Designing a minibinder against CheX

The target is the chemotaxis protein CheX from Armatimonas sp.

Target sequence: MTNFQSTTPPASHLKPLLPRIEPLLVDIVQAAVSQTVAMFVGTEPKCLHVEEAVRIYDGICGTISFVGDRSYSITMCCSRESAVELALAMAGFEIDYDSADMGDAIGEVANIIAGNIVARMEDQELAVAMSLPTVFRGHDVERILPHNMVSWCSIFELTGSVFWVDVIAGRTALMQPTQEICAICGR

Starting binder sequence: MKIRIKIDDVFAFKVGDYIFIPNFFRLKDDGKKIKIVIIGIFEKGKPPSTISISSDSDVEIDKSDDTNNLKIIKSDDKIVSIELDD

Co-folded model of the target and the binder:
């Protein structure tokens, strides 16, 4: 059993050296997800809550990175049930969860959400560039975050199935080409 | 050019015209624990790209053939070592 990760130093020690995600970014992501899903499914999903904790996902996930004034990363993780539902809605025919086609379908959904995020950012005069989605499948998925950072996880409910969209933002460190900045790993 | 980064302090890093955003995950697939790092790569004047690395151990993986000037030398939970061609 893991300790509460925070037998941690007092709260003052954990005060943000790294700021939390801005409320605007959270609003943009939630709106982009809701609009995209409604386009495919015909109804807006319920957004159940936002969490700051590291999450363990079970299913299929697509991750996309963004660079603008700050750097962001989103990960959409779908349960088996929500992946099948989203893929059917997008493609118009059933796709086996275990197939490679499911990876393509979830990647496309993530890509459309990301494009919607970019468009909404541009409406706020915040230019960003986005990567292509990378899709992976597994159980007990855990995102590993830098010690002083948290993510914002929005949970969306469809017809009884759920999917998650996890958002992180952070600083971009400037590095010199031959500089080593880690004291832990061997050389 | 070699870079080793402990991600405890940073989310992303910039080296010259490159911005790298490593995302680290652990998962189970077919009963095996697998580590995944997904690195978003943003180079000035070029379309963004992505490299993904998976391993069931802390084995160093070289991906230089998959990128024009990027080699991933080592990754684990919180450390990425990257080599760029000069």
């Amino acid at each position: 059993m893991t300790n509460f990760q925070s037998t941690t130093p007092p709260a003052s020690h954990l005060k943000p050296l790294l700021p939390r995600i801005e409320p605007l970014l959270v609003d943009i992501v939630q709106a982009a997800v809701s609009q995209t899903v409604a386009m495919f499914v015909g109804t807006e999903p319920k957004c159940l809550h936002v969490e700051e904790a590291v999450r363990i996902y079970d299913g299929i996930c697509g991750t996309i990175s963004f660079v603008g004034d700050r750097s962001y990363s989103i990960t959409m993780c779908c349960s088996r049930e929500s992946a099948v539902e989203l893929a059917l809605a997008m493609a118009g025919f059933e796709i086996d969860y275990d197939s490679a086609d499911m990876g393509d379908a979830i990647g496309e959904v993530a890509n459309i959400i990301a494009g919607n995020i970019v468009a909404r950012m541009e409406d706020q005069e915040l230019a960003v560039a986005m990567s292509l989605p990378t899709v992976f499948r597994g159980h007990d998925v855990e995102r590993i975050l830098p010690h002083n950072m948290v993510s914002w996880c929005s949970i969306f409910e469809l017809t009884g199935s759920v999917f998650w969209v996890d958002v992180i933002a952070g600083r971009t460190a400037l590095m010199q080409p031959t500089q080593e900045i880690c004291a832990i790993c061997g050389r | 050019m070699k870079i080793r980064i402990k991600i405890d302090d940073v989310f992303a890093f910039k080296v010259g015209d490159y911005i790298f955003i490593p995302n680290f995950f652990r998962l189970k697939d077919d009963g095996k624990k697998i580590k995944i790092v997904i690195i978003g790569i943003f180079e000035k004047g070029k379309p963004p790209s992505t490299i993904s690395i998976s391993s069931d151990s802390d084995v160093e993986i070289d991906k230089s053939d998959d990128t024009n000037n990027l080699k991933i030398i080592k990754s684990d939970d919180k450390i990425v070592s990257i080599e760029l061609d000069d």

All structures and effects described here are computer predictions, and none has been confirmed by experiment.

1. Problem: What happens when the binder takes alanine 12 to arginine and arginine 26 to phenylalanine? Ala12, in a loop, makes backbone hydrogen bonds with the target's Arg171 and Ala173, and Arg26, on a strand, forms a salt bridge with its Glu142. Solution: Computed binding is about level, and the starting design stays. The binder shifts, and Arg12 trades the old bonds for one to target Ser71. Phe26 loses the salt bridge but still bonds to the backbone of Glu142 and rests against target Ile144, so the charge seems dispensable here.

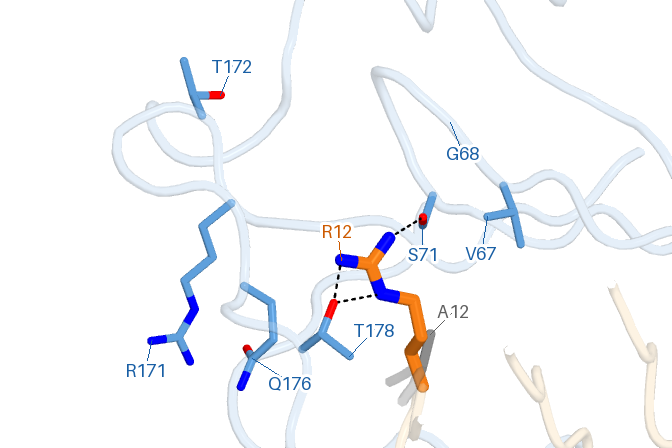
Alanine 12 to arginine near target Ser71, Arg171 and Thr172, with the old side chain gray, the new one orange and target residues blue. Each close-up shows one of several predicted models, with close polar atoms joined by dashes; some don't hold up in repeat predictions, and the text doesn't count them.

2. Problem: How does the binder fare with lysine 6 to tyrosine, isoleucine 21 to leucine and threonine 50 to leucine? Lys6 has no lasting contact, Ile21 lies against the target's Ser65, Val67 and Ser71, and Thr50 grazes its Ser131, Leu132 and Thr134. Solution: The variant is predicted to impair binding and is dropped. Tyr6 reaches target Cys182 and Leu50 settles against Ser131 and Leu132, but Leu21 lets go of Ser71, and binder Phe42 loses target Phe66. Isoleucine's branching near the backbone may suit this strand better.

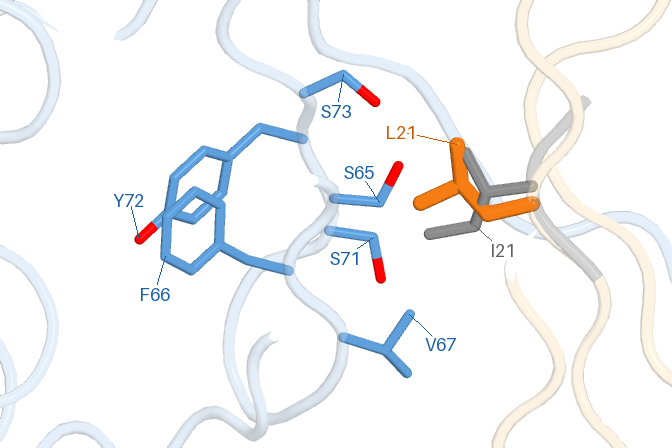
Isoleucine 21 to leucine beside target Ser65, Val67 and Ser71.

3. Problem: What follows from methionine 1 to leucine, alanine 12 to histidine and arginine 26 to valine? Met1 touches the target's Pro177, Ala12 its Arg171 to Ala173 stretch, and Arg26 its Glu142 and Ile144. Solution: Computed binding falls sharply, and the edits are discarded. The binder can no longer be placed reliably, so the cause is unclear. The lost salt bridge alone is an unlikely explanation, since variant 1 does without it.

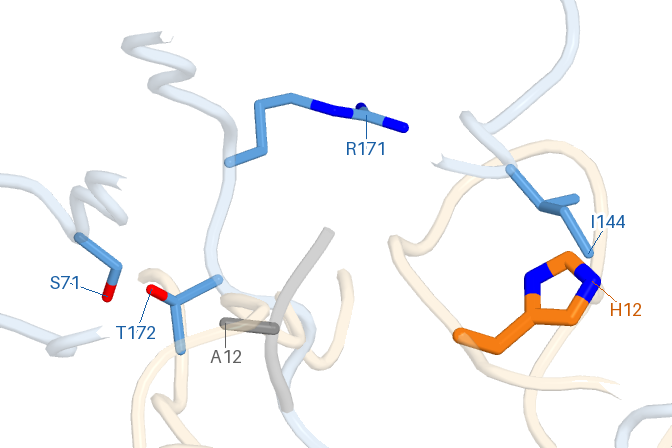
Alanine 12 to histidine, overlaid on the earlier pose near target Ser71, Arg171 and Thr172.

4. Problem: What about isoleucine 21 to proline, phenylalanine 42 to tyrosine and proline 48 to serine? Binder Ile21 and Phe42 share the target's Ser65 and Val67, while Phe42 and Pro48 share its Met130 and Ser131. Solution: This set is expected to hurt badly and is left behind. No trustworthy complex emerges. Proline lacks the backbone hydrogen that strands use for pairing, making it a plausible culprit, though the other edits also add polar groups to the same patch.

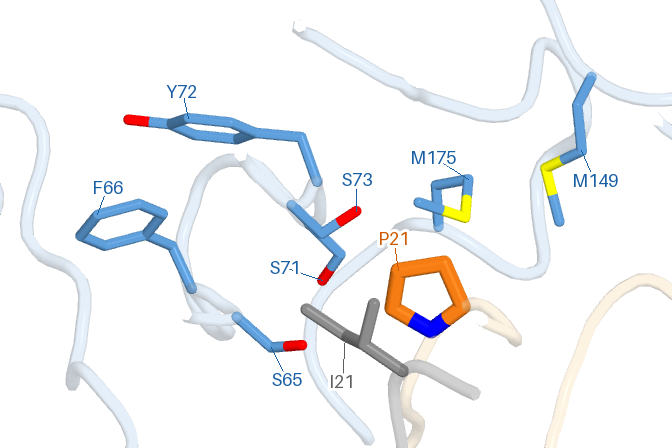
Isoleucine 21 to proline near target Ser65, Phe66 and Ser71.

5. Problem: What do phenylalanine 13 to leucine, arginine 26 to asparagine and isoleucine 38 to leucine do? All sit on binder strands, with Phe13 against the target's Met175, Arg26 against its Glu142 and Ile144, and Ile38 against its Thr63, Thr134 and Phe136. Solution: Predicted binding drops steeply, so the starting design stands. With the binding position uncertain, no edit can be singled out. Asparagine is a poor strand former and may cover Ile144 less well than a larger residue.

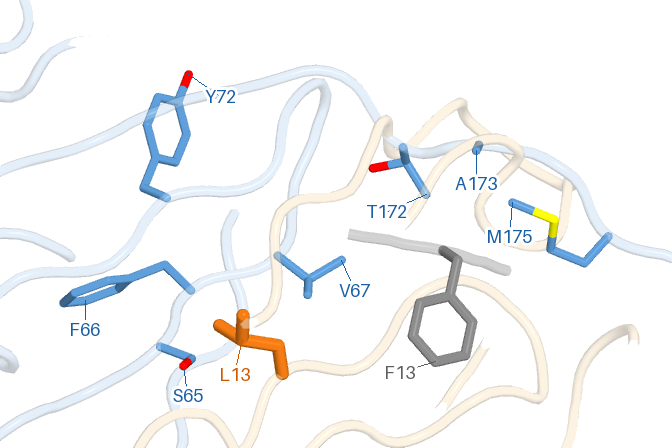
Phenylalanine 13 to leucine, overlaid on the earlier pose near target Val67, Ala173 and Met175.

6. Problem: How do valine 10 to isoleucine, phenylalanine 25 to glutamate and arginine 26 to aspartate play out? Val10 touches the target's Ala173, Phe25 lies among its Thr75, Phe136 and Arg143, and Arg26 pairs with its Glu142. Solution: They are predicted to impair binding severely and are not kept. The model finds no convincing arrangement. Glu25 probably puts a charge where a hydrophobic ring fits, and Asp26 could repel Glu142.

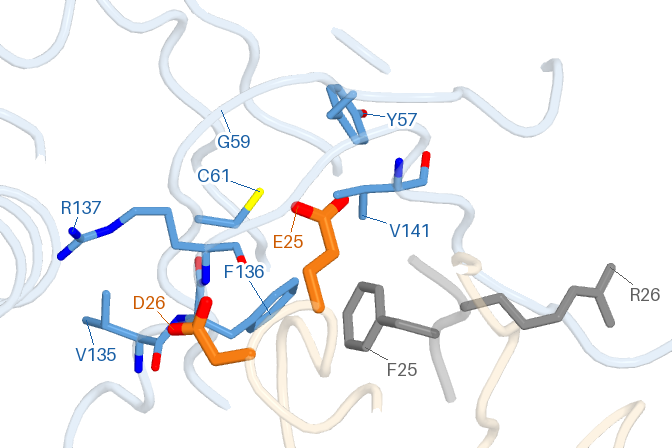
Phenylalanine 25 to glutamate and arginine 26 to aspartate, overlaid on the earlier pose near target Val135, Phe136 and Val141.

7. Problem: What comes of lysine 2 to isoleucine and glycine 40 to histidine? On the binder's strands, Lys2 brushes the target's Pro177 and Gly40 its Ser65. Solution: Computed binding goes up, and this becomes the best design so far. Ile2 only grazes target Gln179, whereas His40 nestles against target Thr63 and Ile64 and hydrogen-bonds to Ser65, Ser131 and Thr134. A polar ring filling space among these hydroxyl groups is the likely reason, although neither edit is tested alone.

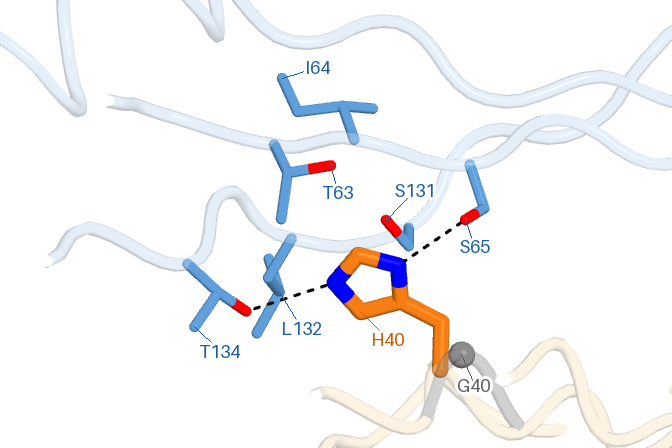
Glycine 40 to histidine among target Thr63, Ser65, Ser131 and Thr134.

8. Problem: What is the effect of phenylalanine 11 to leucine, lysine 35 to valine and isoleucine 38 to histidine? From a binder loop, Phe11 meets a target pocket that includes Tyr72, Met149 and Ile168. Lys35 has no regular partner, and Ile38 touches target Thr63, Thr134 and Phe136. Solution: Predicted binding hardly moves, and the best design so far is retained. The binder shifts, with Leu11 giving up Met149 and His38 giving up Thr63. New contacts, from Val35 to target Ile144 and from binder Asp9 to target Arg171, may offset those losses.

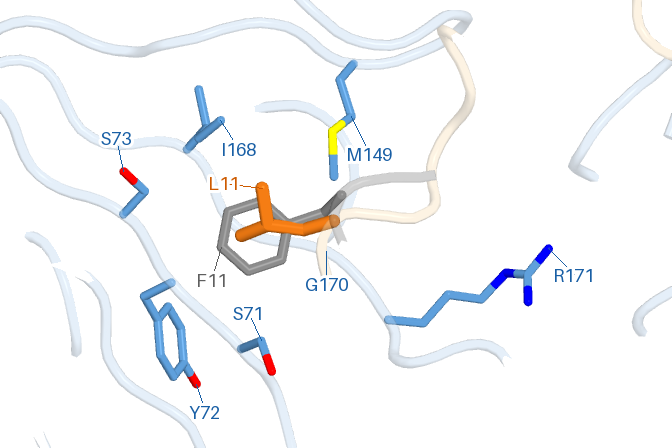
Phenylalanine 11 to leucine beside target Tyr72, Met149 and Ile168.

9. Problem: How does the binder respond to phenylalanine 13 to valine, phenylalanine 24 to arginine and lysine 28 to threonine? Phe13 touches the target's Met175, Phe24 its Ile144, and Lys28 its His139, with a salt bridge to Asp140. Solution: The edits are expected to help, and all are carried forward. Val13, Arg24 and Thr28 keep Met175, Ile144 and His139 respectively, the salt bridge disappears, and binder Phe42 regains target Phe66, lost in variant 7. The contacts do not clearly explain the gain, though valine and threonine both suit strands.

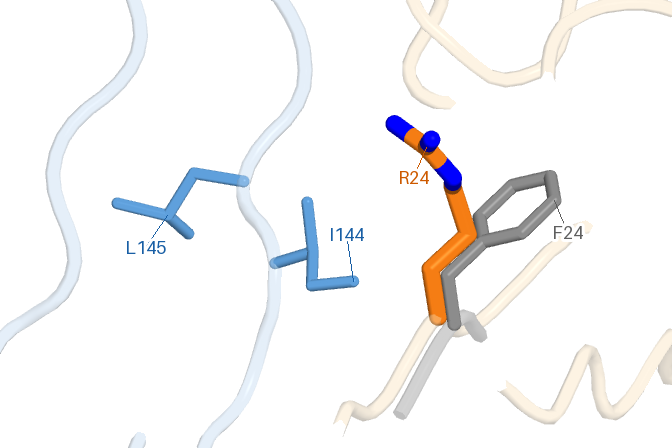
Phenylalanine 24 to arginine beside target Ile144 and Leu145.

10. Problem: What happens with phenylalanine 11 to leucine, leucine 27 to aspartate and proline 48 to tyrosine? Phe11 occupies the target's Tyr72 pocket, Leu27 lies on its Phe136 and Val141, and Pro48 touches its Ser131. Solution: Computed binding goes far down, and the variant is set aside. It has no dependable placement. Because Leu11 is tolerated in variant 8, suspicion falls on the other edits, especially an aspartate facing a greasy surface.

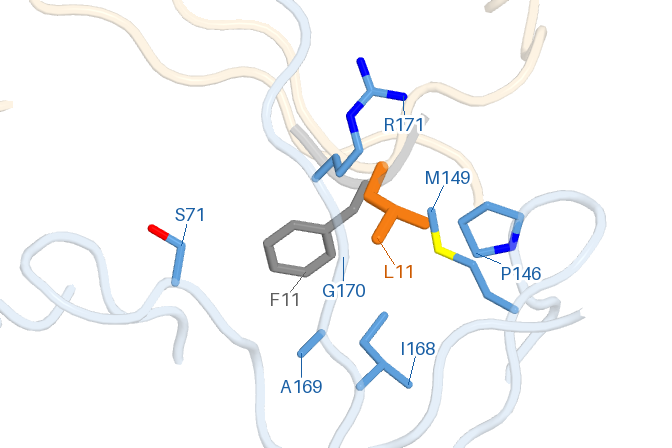
Phenylalanine 11 to leucine, overlaid on the earlier pose near target Ser71, Met149 and Ile168.

11. Problem: What about phenylalanine 25 to tyrosine with proline 48 to glycine? Phe25 contacts the target's Thr75, Phe136, Glu142 and Arg143, and Pro48 meets its Ser131. Solution: The pair is predicted to impair binding greatly and is not adopted. How the chains meet becomes uncertain. Tyrosine's hydroxyl may not fit, or glycine may loosen a binder loop that proline holds rigid.

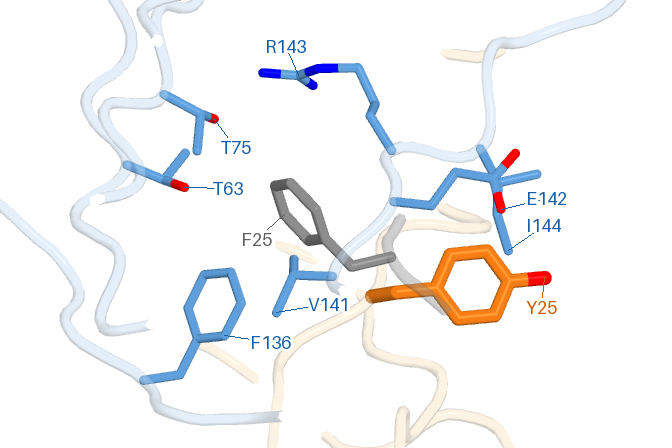
Phenylalanine 25 to tyrosine, overlaid on the earlier pose near target Thr75, Phe136 and Arg143.

12. Problem: What do isoleucine 21 to leucine, arginine 24 to lysine and isoleucine 38 to glycine bring? Ile21 touches the target's Ser65 and Val67, Arg24 its Ile144, and Ile38 its Thr134 and Phe136. Solution: They are expected to hurt a great deal and go no further. No reliable complex is found. Glycine would leave a gap over Phe136 and could weaken the binder's strand, while Leu21 also appears in the setback of variant 2.

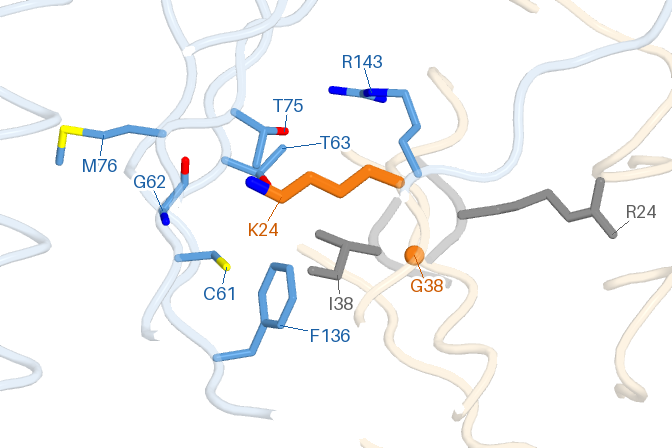
Arginine 24 to lysine and isoleucine 38 to glycine, overlaid on the earlier pose near target Thr63, Phe136 and Arg143.

13. Problem: How do isoleucine 3 to serine, phenylalanine 11 to methionine and phenylalanine 25 to glycine fare? Ile3 skims the target's Met175, Phe11 sits by its Tyr72 and Ile168, and Phe25 by its Thr75 and Phe136. Solution: Computed binding plunges, and the best design so far is unchanged. The model cannot settle on a position for the binder. Stripping the ring from position 25 is a likely contributor, as the other variants that replace it also fare badly.

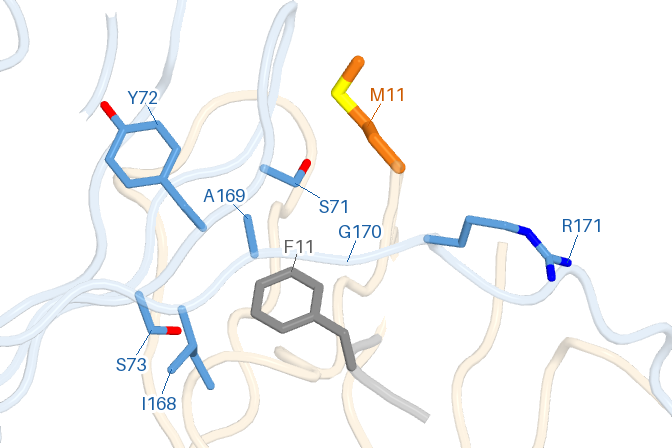
Phenylalanine 11 to methionine, overlaid on the earlier pose near target Ser71, Tyr72 and Ile168.

14. Problem: What follows from aspartate 8 to glutamate, aspartate 9 to glutamate and valine 59 to tyrosine, all in binder loops? Asp8 makes a backbone hydrogen bond with the target's His147, Asp9 grazes its Pro146 and His147, and Val59 has no lasting contact. Solution: The variant is predicted to improve binding and becomes the best design so far. Glu8 now also rests against His147, Glu9 stays peripheral, and Tyr59 hydrogen-bonds to the backbone of target Arg137. Binder Asp62 gains target Phe136 and Arg137, and binder Lys63 forms a salt bridge with target Asp104. The benefit may come from this loop widening the interface.

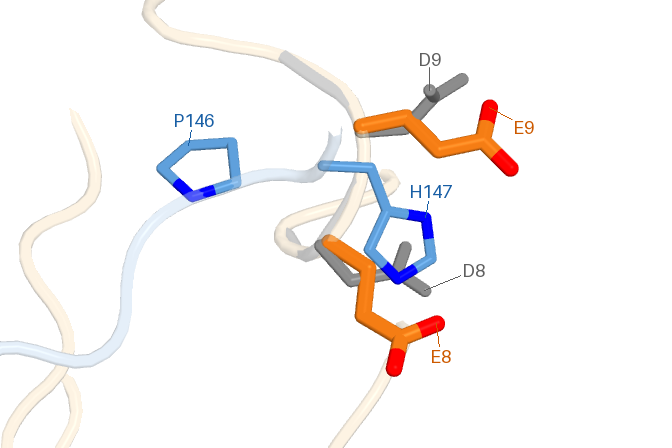
Aspartate 8 to glutamate and aspartate 9 to glutamate beside target Pro146 and His147.

15. Problem: What is the effect of tyrosine 59 to leucine, lysine 63 to leucine and aspartate 65 to phenylalanine? Tyr59 bonds to the target's Arg137, Lys63 to its Asp104 and Val135, and Asp65 touches its Leu132. Solution: Predicted binding falls a long way, and the edits are rejected. None of the new residues holds a steady contact, and binder Asp62 loses target Val135. The loop seems to depend on polar interactions that these hydrophobic side chains cannot supply.

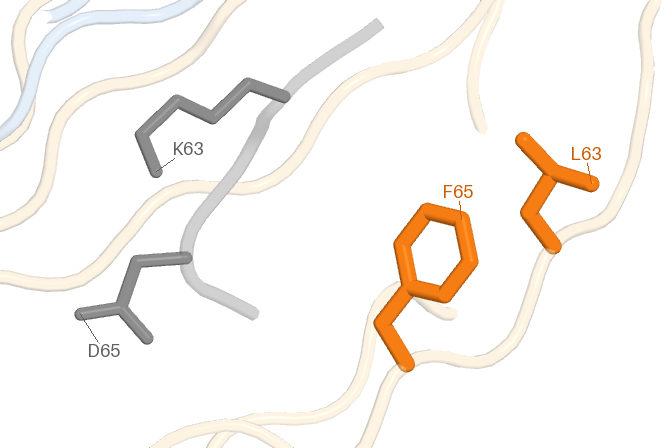
Lysine 63 to leucine and aspartate 65 to phenylalanine, with the old binder overlaid on the new pose and no target residue near enough to draw.

16. Problem: What comes of lysine 14 to alanine, isoleucine 19 to threonine and isoleucine 41 to valine? Lys14 makes backbone hydrogen bonds with the target's Ala173 and Met175 and touches its Leu174. Ile19 meets target Val67, and Ile41 has no regular partner. Solution: Computed binding is essentially unchanged, so the edits are not kept. Ala14 loses Leu174 but preserves the backbone bonds, Thr19 still meets Val67, and Val41 stays out of contact. Position 14 appears to work mainly through its backbone.

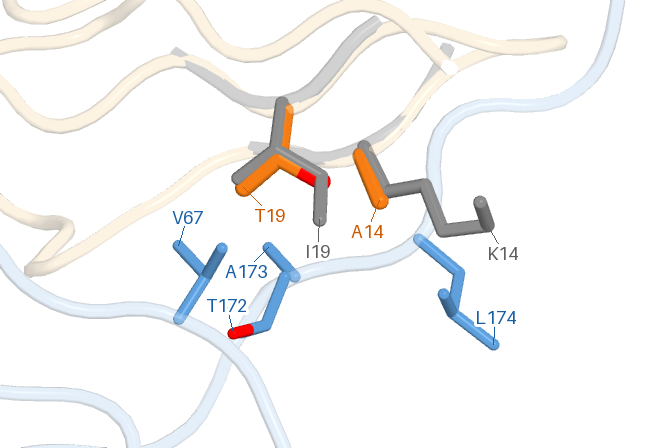
Lysine 14 to alanine and isoleucine 19 to threonine near target Val67, Ala173 and Leu174.

17. Problem: What do lysine 35 to leucine and lysine 74 to serine do? Both sit on binder strands without a steady target contact. Solution: They are expected to make little difference, and the best design so far stays. Leu35 only brushes target Ile144 and Ser74 finds no partner, so both are probably too peripheral to matter.

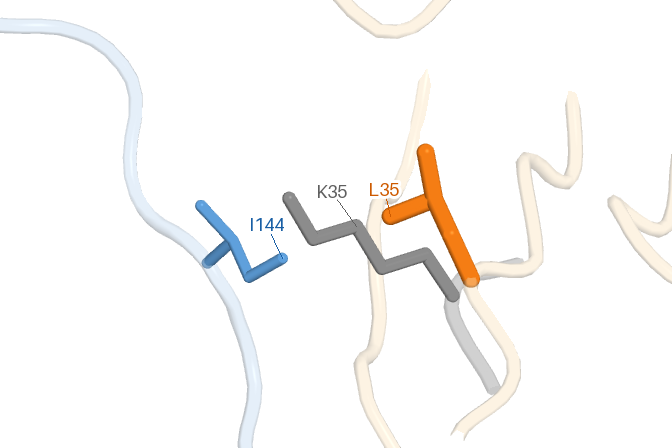
Lysine 35 to leucine near target Ile144.

The best design overall is variant 14, which also carries the edits of variants 7 and 9 and is predicted to bind far better than the start.

Final binder sequence: MIIRIKIEEVFAVKVGDYIFIPNRFRLTDDGKKIKIVIIHIFEKGKPPSTISISSDSDYEIDKSDDTNNLKIIKSDDKIVSIELDD

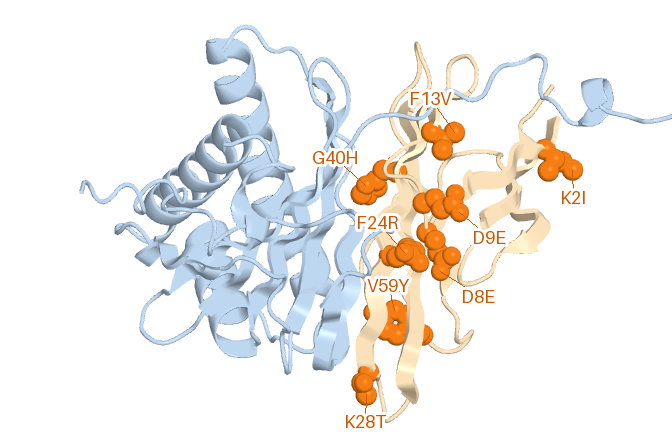
The final complex, with the target pale blue, the binder pale orange and side chains that differ from the start as orange spheres.

What does CheX want from a binder? The predictions favor backbone pairing, from binder positions 24, 26 and 28 to target Ile144, Glu142 and His139, and from positions 12 and 14 to target Ala173 and Met175. Alongside this, they favor hydrophobic side chains: binder Phe25, Leu27, Ile36 and Ile38 around target Phe136, Ile21 and Phe42 by target Val67, and Phe11 in the target's Tyr72 pocket. Leucine at 11 and histidine at 38 are tolerated in one combination.

Polar groups are favored where the target offers partners: binder Asn23 and His40 around target Ser65, and binder Tyr59, Asp62 and Lys63 facing target Arg137, Val135 and Asp104. The salt bridges from binder positions 26 and 28 appear optional.

Because edits come in groups, individual blame is uncertain. Still, the predictions argue against acidic residues at binder positions 25 to 27, proline or glycine in the contacting strands, replacing Ile21, Phe25 or Pro48, and making the loop from 59 to 65 hydrophobic.